Designing an Antibody Fv Against the Delta Subunit of 2-Oxoglutarate Oxidoreductase

The surface covered by this antibody lay across short helices and loops of the delta subunit of a bacterial 2-oxoglutarate oxidoreductase. It mixed aromatic side chains with charged and polar groups. All structures and binding effects described here were computed, not measured, and may be mistaken.

Target: MAFGKIKEITGVVTINKSWCKGCGFCVNYCPTDALAMSSEYNAKGYHPPFVKSPDDCRNCDFCQTICPEFAIYVTRKAEQEENENA

Starting Fv: VH: DVQLVESGGGLVQPGGSLRLSCTVSGITVSDFRATWVRQAPGKGLEYIGYISRSGFILYADSVKGRFTISKDTSKNTVYLQMNSLRAEDTAVYYCARDDKYTIYPDLWGQGTLVTVSS VL: DIQMTQSPSTLSASVGDRVTITCQSSQNISNGNILSWYQQKPGKAPKLLIYWADSLQSGVPSRFSGSGSGTEFTLTISSLQPDDFATYYCAGRYPFTGVTFGQGTKLEIK

The two are predicted to dock like this:
């Protein structure tokens, strides 16, 4: 069923917390609000983001495009019809 | 079912202010990203901006500094405060829900007309 | 500034015709494919038809299809029906800005 049953595309977000300077752009501009700022500090004294809702990531690349520190990127989650890796 | 209803449109003089409301039913206003889009008579669609679930707001450059988007969770309502209105702000104003799956506005209200004229 | 240019601006066609509307972005669309198509009838709010370039929204007839990537996108109606008389808009989504709409294509039935 091609059109009534569109498979959800999910991204896997990777964060290099040590590069992050806590600007919050990735959180603010995430179209699904899948990210949030953490309360923890990295070694530089900044609050890095974390993925609060991994299943909401649409693999749109907004966060990696917008990050001035190149501290966040998204890869396509392997699509498994059987949900082995979901 | 989920419904959005815009209100507060009307006639206003240039330089005036007007507050639009988008009353939401069937879903909590803090559970979706709300978007404002306008359409001048006989013209195309123009994006105004959004308020995210967490309260982050983006504005189009054409309205930045003059318009303010907000929400009131106790009234389940999204607002568009329009200040320093100009004739080119005359339009039908729509509120819409950004869908998490499509990441585009997929549910729209019927719109409210704002006329800026002396 | 990002510009979305549709062509043609007005299109006249007969019931049963195959019609094609194109949309060109001045910059690459996010992820190459985060582009949508809307239909709007007079006095009504826009209706989402296609999202992510080629995915059909629930409840939209299968005669509608989308294609393209990067900067050039196409909406196709395979066999035009009377209900398809409307204005069509493409919409691109970009990271720092919101949605940018094309100027619209008015589809008129001969």
């Amino acid at each position: 069923m091609a059109f009534g049953k569109i498979k959800e595309i999910t991204g896997v977000v990777t964060i290099n917390k040590s590069w992050c300077k806590g600007c919050g752009f990735c959180v603010n501009y995430c179209p699904t609000d899948a990210l949030a700022m953490s309360s923890e500090y990295n070694a530089k004294g900044y609050h890095p983001p974390f993925v609060k809702s991994p299943d909401d990531c649409r693999n749109c690349d907004f966060c990696q495009t917008i990050c001035p520190e190149f501290a966040i990127y998204v890869t396509r989650k392997a699509e498994q019809e059987e949900n082995e890796n979901a | 079912d989920v419904q959005l209803v815009e209100s507060g449109g009307g006639l206003v003089q240039p330089g005036g202010s007007l507050r639009l409301s988008c009353t939401v039913s069937g879903i909590t206003v803090s559970d979706f990203r709300a978007t404002w889009v306008r359409q001048a008579p006989g013209k195309g669609l123009e994006y105004i901006g959004y308020i995210s679930r967490s309260g982050f707001i983006l504005y189009a450059d054409s309205v930045k500094g003059r318009f303010t988007i907000s929400k009131d969770t106790s009234k389940n309502t999204v607002y568009l405060q329009m200040n320093s209105l100009r004739a080119e702000d005359t339009a039908v104003y729509y509120c819409a829900r950004d869908d998490k799956y499509t990441i585009y506005p997929d549910l729209w209200g019927q719109g409210t007309l704002v006329t800026v004229s002396s | 500034d990002i510009q979305m240019t549709q062509s043609p601006s007005t299109l006249s066609a007969s019931v049963g015709d195959r019609v094609t509307i194109t949309c060109q972005s001045s910059q690459n669309i996010s992820n190459g494919n985060i582009l949508s198509w809307y239909q709007q009838k007079p006095g009504k709010a826009p209706k989402l038809l296609i999202y992510w370039a080629d995915s059909l929204q629930s409840g939209v007839p299968s005669r509608f299809s989308g294609s393209g990537s990067g900067t050039e996108f196409t909406l196709t109606i395979s066999s035009l029906q009377p209900d398809d008389f409307a204005t069509y808009y493409c919409a691109g989504r970009y990271p720092f800005t919101g949605v940018t709409f094309g100027q619209g294509t008015k589809l008129e039935i001969k």

Residues were numbered sequentially along each chain, not by an antibody scheme. The starting Fv served as the initial running best.

Mutant 1. Heavy-chain Tyr50 was changed to Ala, Phe56 to Tyr and Ile103 to Phe. Tyr50 had grazed target Asn28 and Tyr29, Phe56 had rested against both, and Ile103 had lain on target Pro31. The predicted verdict was greatly reduced binding. No reliable binding pose emerged, so there were no contacts to explain the loss.

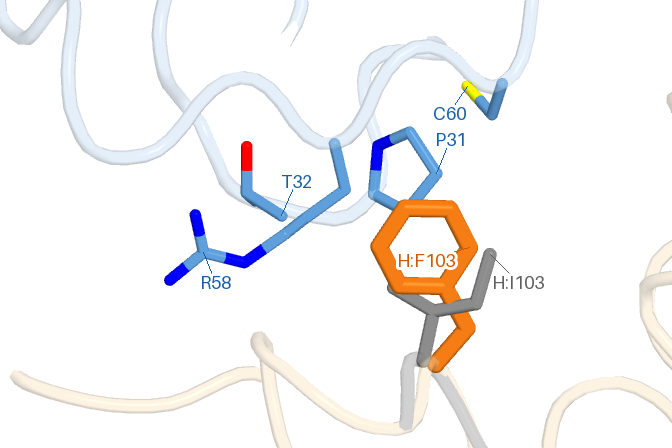
Heavy-chain Ile103 to Phe near target Pro31 and Arg58, with the old side chain gray, the new one orange and target residues blue. Only one of the repeated predictions is pictured each time, with dashes for its possible hydrogen bonds; only those that persist from model to model count as bonds in the text.

Mutant 2. Heavy-chain Leu58, which brushed target Tyr29, became Gly, and heavy-chain Ile103, on target Pro31, became Val. This mutant was predicted to bind worse. Val103 still met Pro31, but Gly58 made no lasting contact and heavy-chain Phe56 lost Tyr29. Thinner cover over that target ring may have been the cost.

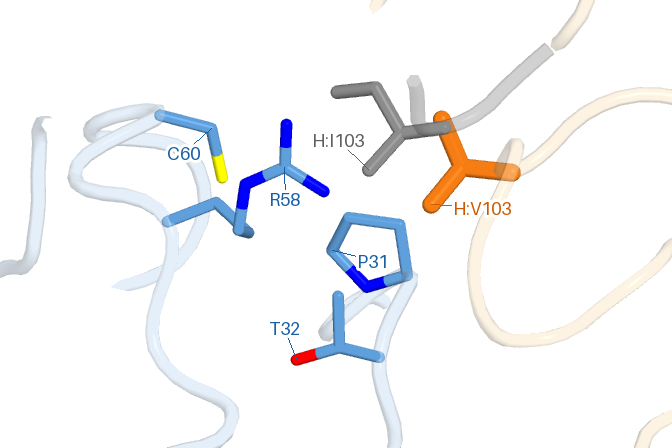
Heavy-chain Ile103 to Val near target Pro31 and Arg58.

Mutant 3. Heavy-chain Arg33 became Ile and light-chain Asn31 became Ala. Arg33 had touched target Pro31, hydrogen-bonded to the target Cys30 backbone and formed a salt bridge with target Asp33. Asn31 had met target Cys60 and hydrogen-bonded to the target Asn59 backbone. The modelled grip was looser than before. Ile33 lost steady contact and Ala31 only skimmed Asn59. Neither side chain can donate a hydrogen bond, which probably mattered.

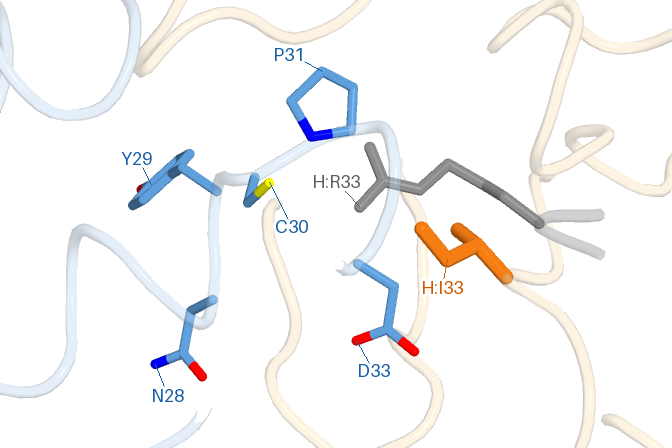
Heavy-chain Arg33 to Ile near target Cys30, Pro31 and Asp33.

Mutant 4. Heavy-chain Arg53 became Ile, Ile57 became Thr and Leu58 became Asp, while light-chain Gly32 became Asn. Arg53 had lain against target Asp33 and bonded to it through its own backbone, Leu58 had brushed target Tyr29, and the others had no steady contact. Predicted affinity was maintained. Asp58 settled against Tyr29, and Ile53 kept both Asp33 contacts, suggesting that the arginine's charge was dispensable.

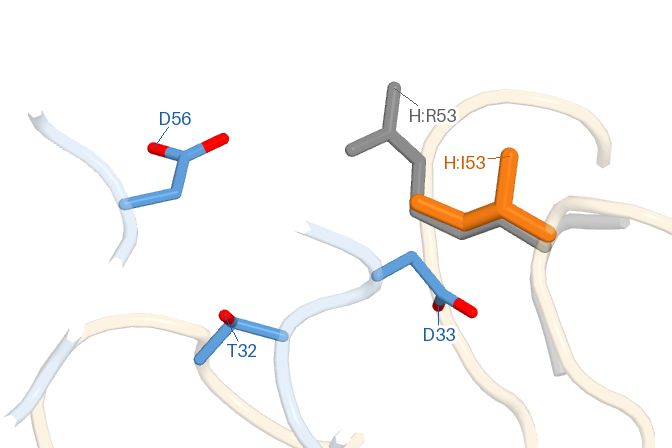
Heavy-chain Arg53 to Ile near target Thr32 and Asp33.

Mutant 5. Heavy-chain Arg53, beside target Asp33, became Tyr, and heavy-chain Phe56, on target Asn28 and Tyr29, became Leu. Relative to the running best, the pair lowered computed affinity. Tyr53 touched target Thr32 and Asp33 and hydrogen-bonded to the target Pro31 backbone, but heavy-chain Arg33 lost its salt bridge. Leu56 reached only Asn28, so lost aromatic packing on Tyr29 was a plausible cause.

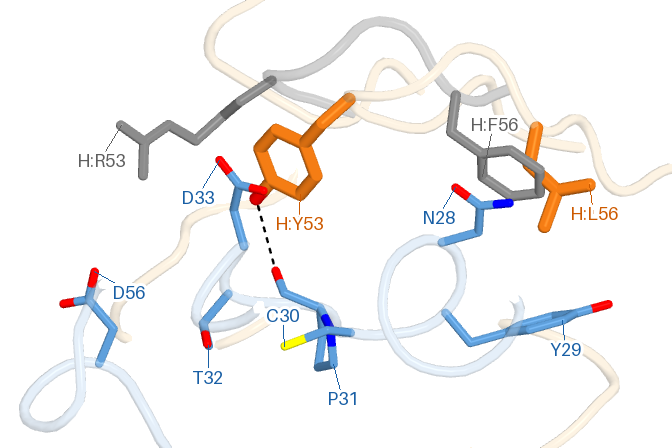
Heavy-chain Arg53 to Tyr and Phe56 to Leu near target Asn28, Tyr29 and Asp33.

Mutant 6. Heavy-chain Phe56 to Leu was combined with light-chain Ile34 to Arg. Phe56 had covered target Asn28 and Tyr29, and Ile34 had rested on target Cys60. The predicted effect was to reduce binding sharply. The model found no dependable pose. A long cation may have fitted poorly in a nonpolar contact near target Arg58, although that substitution was not tested alone.

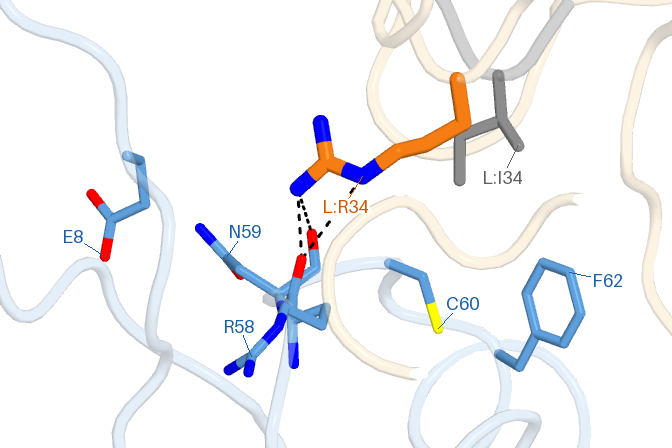
Light-chain Ile34 to Arg near target Arg58 and Cys60.

Mutant 7. Heavy-chain Arg53, next to target Asp33, again became Tyr, while heavy-chain Phe56, over target Asn28 and Tyr29, became Gln. The computed verdict was reduced binding. The contacts repeated those of mutant 5, with Gln56 missing Tyr29. Neither replacement seemed to do the ring's job, though the shared Tyr53 could also have been responsible.

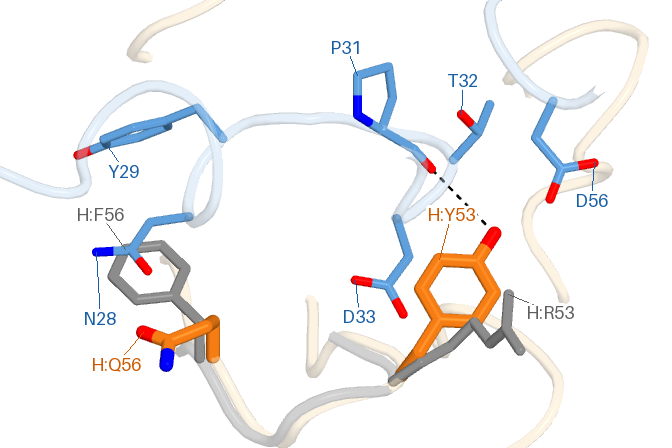
Heavy-chain Arg53 to Tyr and Phe56 to Gln near target Asn28, Tyr29 and Asp33.

Mutant 8. Heavy-chain Arg53 became Asn, light-chain Asn31 became Lys and light-chain Ser55 became Asn. Arg53 had touched target Asp33, Asn31 had engaged target Asn59 and Cys60, and Ser55 had no steady partner. The mutant was predicted to bind better and became the running best. Asn53 preserved the Asp33 contacts, and Asn55 grazed target Lys5. Lys31 kept the old contacts, added a hydrogen bond to Asn59 and formed a salt bridge with target Asp61. Its reach and charge offered the likeliest explanation, though three residues changed together.

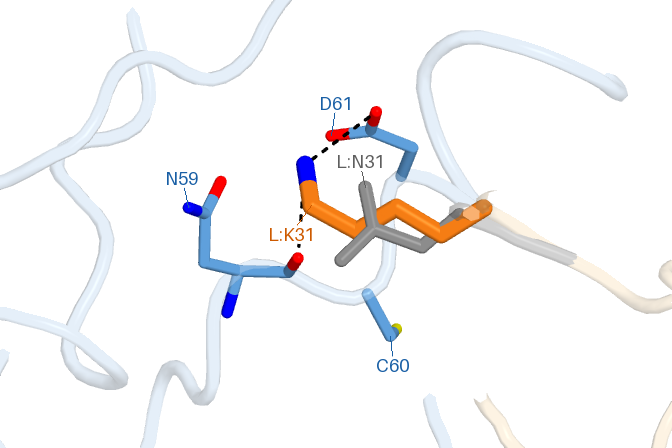
Light-chain Asn31 to Lys near target Asn59, Cys60 and Asp61.

Mutant 9. Heavy-chain Leu58, at the edge of target Tyr29, became Ile, and light-chain Arg93, on target Phe62, became Leu. The modelled grip was no tighter or looser than before. Both contacts persisted, suggesting that Phe62 needed only a hydrocarbon surface. Heavy-chain Arg33 lost its hydrogen bonds and salt bridge without evident net cost.

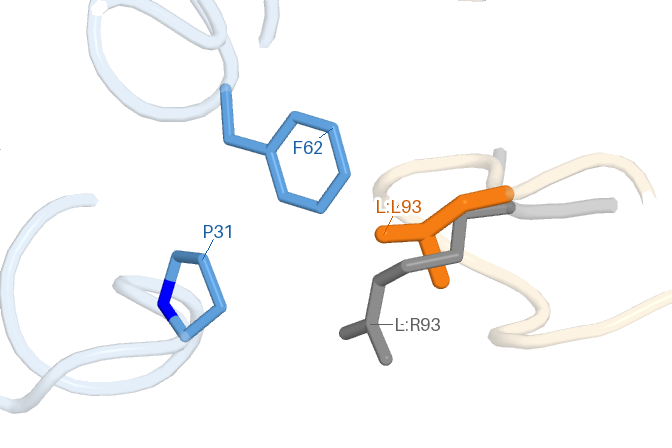
Light-chain Arg93 to Leu near target Pro31 and Phe62.

Mutant 10. Heavy-chain Tyr50 became Lys and Leu58 became Tyr, while light-chain Tyr94 became Ala and Phe96 became Arg. Phe96 had lain against target Tyr29 and Ile66, and the others had only skimmed target Asn28, Tyr29 or Phe62. Predicted affinity held steady. Arg96 kept both partners and added target Phe25, its long side chain perhaps standing in for the ring. The other three remained marginal or out of contact.

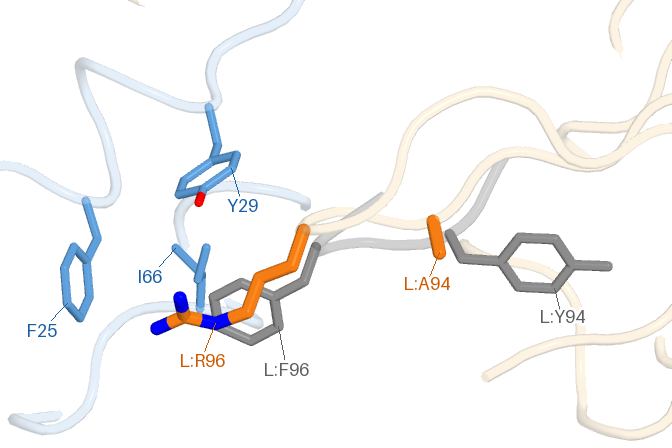
Light-chain Phe96 to Arg and Tyr94 to Ala, with target Phe25, Tyr29 and Ile66.

Mutant 11. Heavy-chain Tyr101, against target Arg58, became Trp, and light-chain Lys31, spanning target Asn59 to Asp61, became Arg. Together they kept computed affinity at the level of the running best. Trp101 added a hydrogen bond from its backbone to Arg58, whereas Arg31 lost the Asp61 salt bridge and one hydrogen bond to Asn59. Gain and loss may have cancelled.

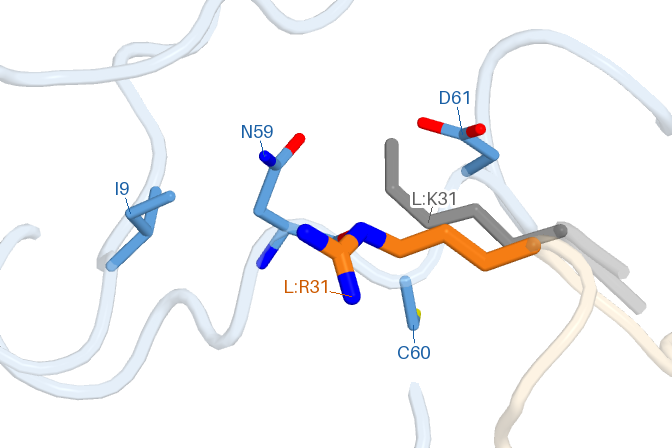
Light-chain Lys31 to Arg near target Asn59, Cys60 and Asp61.

Mutant 12. Heavy-chain Tyr101 became Phe, light-chain Trp52 became Lys and light-chain Arg93 became Gln. Tyr101 and Trp52 had both lain against target Arg58, Trp52 also against target Cys60, and Arg93 against target Phe62. The predicted effect was to weaken binding. Gln93 retained Phe62, but Phe101 scarcely reached Arg58. Lys52 paired with target Glu8 while placing its positive charge near Arg58. Exchanging aromatic packing for repulsion probably outweighed the new salt bridge.

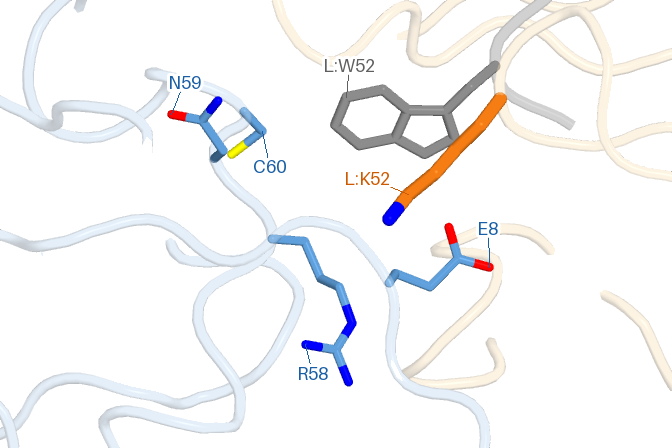
Light-chain Trp52 to Lys near target Glu8, Arg58 and Cys60.

Mutant 13. Light-chain Arg93, on target Phe62, became Leu, and light-chain Pro95, on target Thr65, became Ile. The predicted verdict was improved binding, making this the running best. Leu93 stayed on Phe62, while Ile95 spread across target Tyr29, Phe62 and Thr65. Because Leu93 had brought no gain in mutant 9, the wider nonpolar contact of Ile95 was the probable source. Heavy-chain Arg33 again lost its salt bridge.

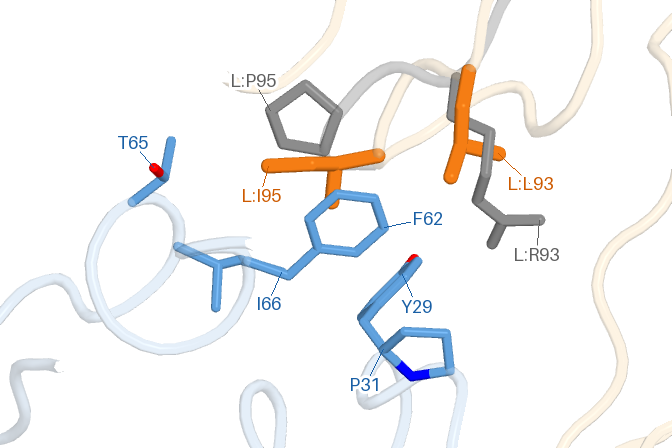
Light-chain Pro95 to Ile and Arg93 to Leu near target Tyr29, Phe62 and Thr65.

Mutant 14. Heavy-chain Tyr50, which grazed target Asn28 and Tyr29, became Asn, and light-chain Leu93, on target Phe62, became Ala. This mutant was expected to bind worse. Asn50 made no lasting contact and Ala93 hardly reached Phe62. Arg, Leu and Gln had all reached that ring, so alanine was probably too short, though losing Tyr50 may have contributed.

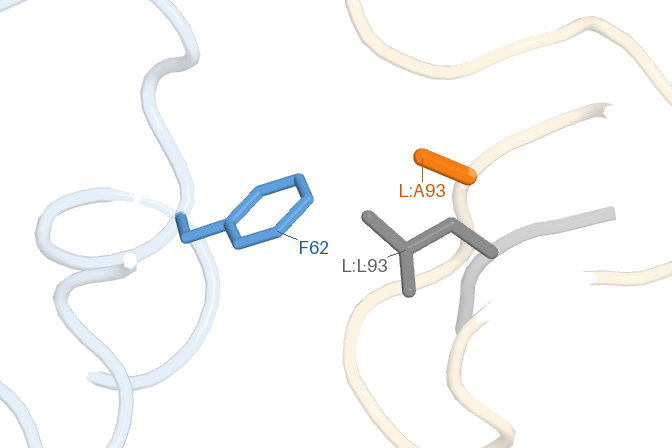
Light-chain Leu93 to Ala near target Phe62.

Mutant 15. Heavy-chain Ser52 became Asn and Asn53 became Pro, while light-chain Gly32 became Asn and Phe96 became Val. Asn53 had touched target Asp33, Phe96 had touched target Tyr29 and Ile66, and the others had no steady partner. The modelled grip was tighter than before, and all four substitutions were kept. Asn52 hydrogen-bonded to the target Asn28 backbone, Pro53 stayed on Asp33, and Asn32 remained out of contact. Val96 held only Tyr29, but light-chain Ile95 took over Ile66, perhaps using the freed space. Heavy-chain Tyr101 also hydrogen-bonded to the target Glu8 backbone. No single substitution could be credited.

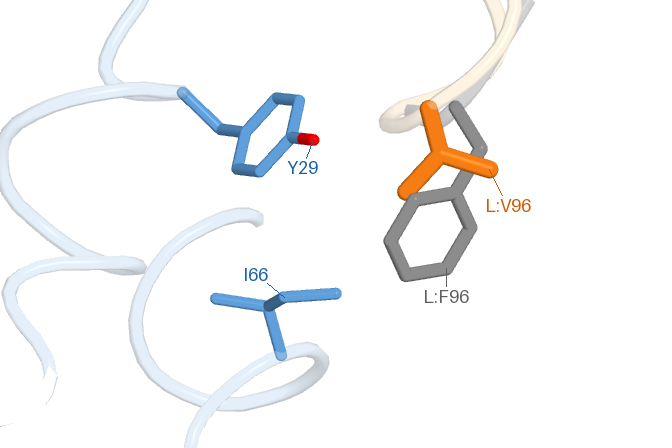
Light-chain Phe96 to Val near target Tyr29 and Ile66.

Mutant 15, which built on mutants 8 and 13, was the best design overall. Its interface was modelled with confidence, and it was predicted to bind far better than the starting Fv.

Final Fv: VH: DVQLVESGGGLVQPGGSLRLSCTVSGITVSDFRATWVRQAPGKGLEYIGYINPSGFILYADSVKGRFTISKDTSKNTVYLQMNSLRAEDTAVYYCARDDKYTIYPDLWGQGTLVTVSS VL: DIQMTQSPSTLSASVGDRVTITCQSSQNISKNNILSWYQQKPGKAPKLLIYWADNLQSGVPSRFSGSGSGTEFTLTISSLQPDDFATYYCAGLYIVTGVTFGQGTKLEIK

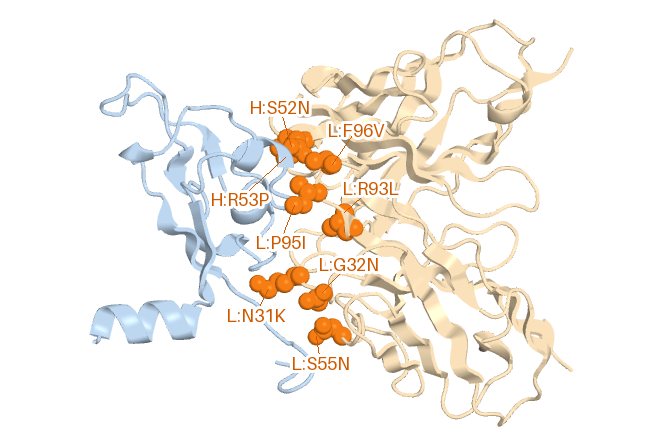
The final complex, with the target pale blue, the binder pale orange and side chains that differ from the start as orange spheres.

The predictions favored nonpolar cover over target Tyr29, Phe62, Thr65 and Ile66, supplied by heavy-chain Phe56 and light-chain Leu93, Ile95 and Val96. Around target Pro31, Arg58 and Cys60, they favored keeping aromatic heavy-chain Tyr101 and light-chain Trp52, with aliphatic heavy-chain Ile103 and light-chain Ile34. The preferred polar contacts were light-chain Lys31 to target Asn59 and Asp61, the untested heavy-chain Lys100 to target Asp56, and hydrogen bonds from heavy-chain Arg33 and Asn52 to the target backbone. Heavy-chain position 53 and light-chain position 96 tolerated varied side chains.

The predictions argued against replacing heavy-chain Phe56, shortening light-chain residue 93 to Ala, stripping hydrogen-bond donors from heavy-chain position 33 and light-chain position 31, or placing a cation near target Arg58. Since every mutant combined substitutions, these preferences remained inferences.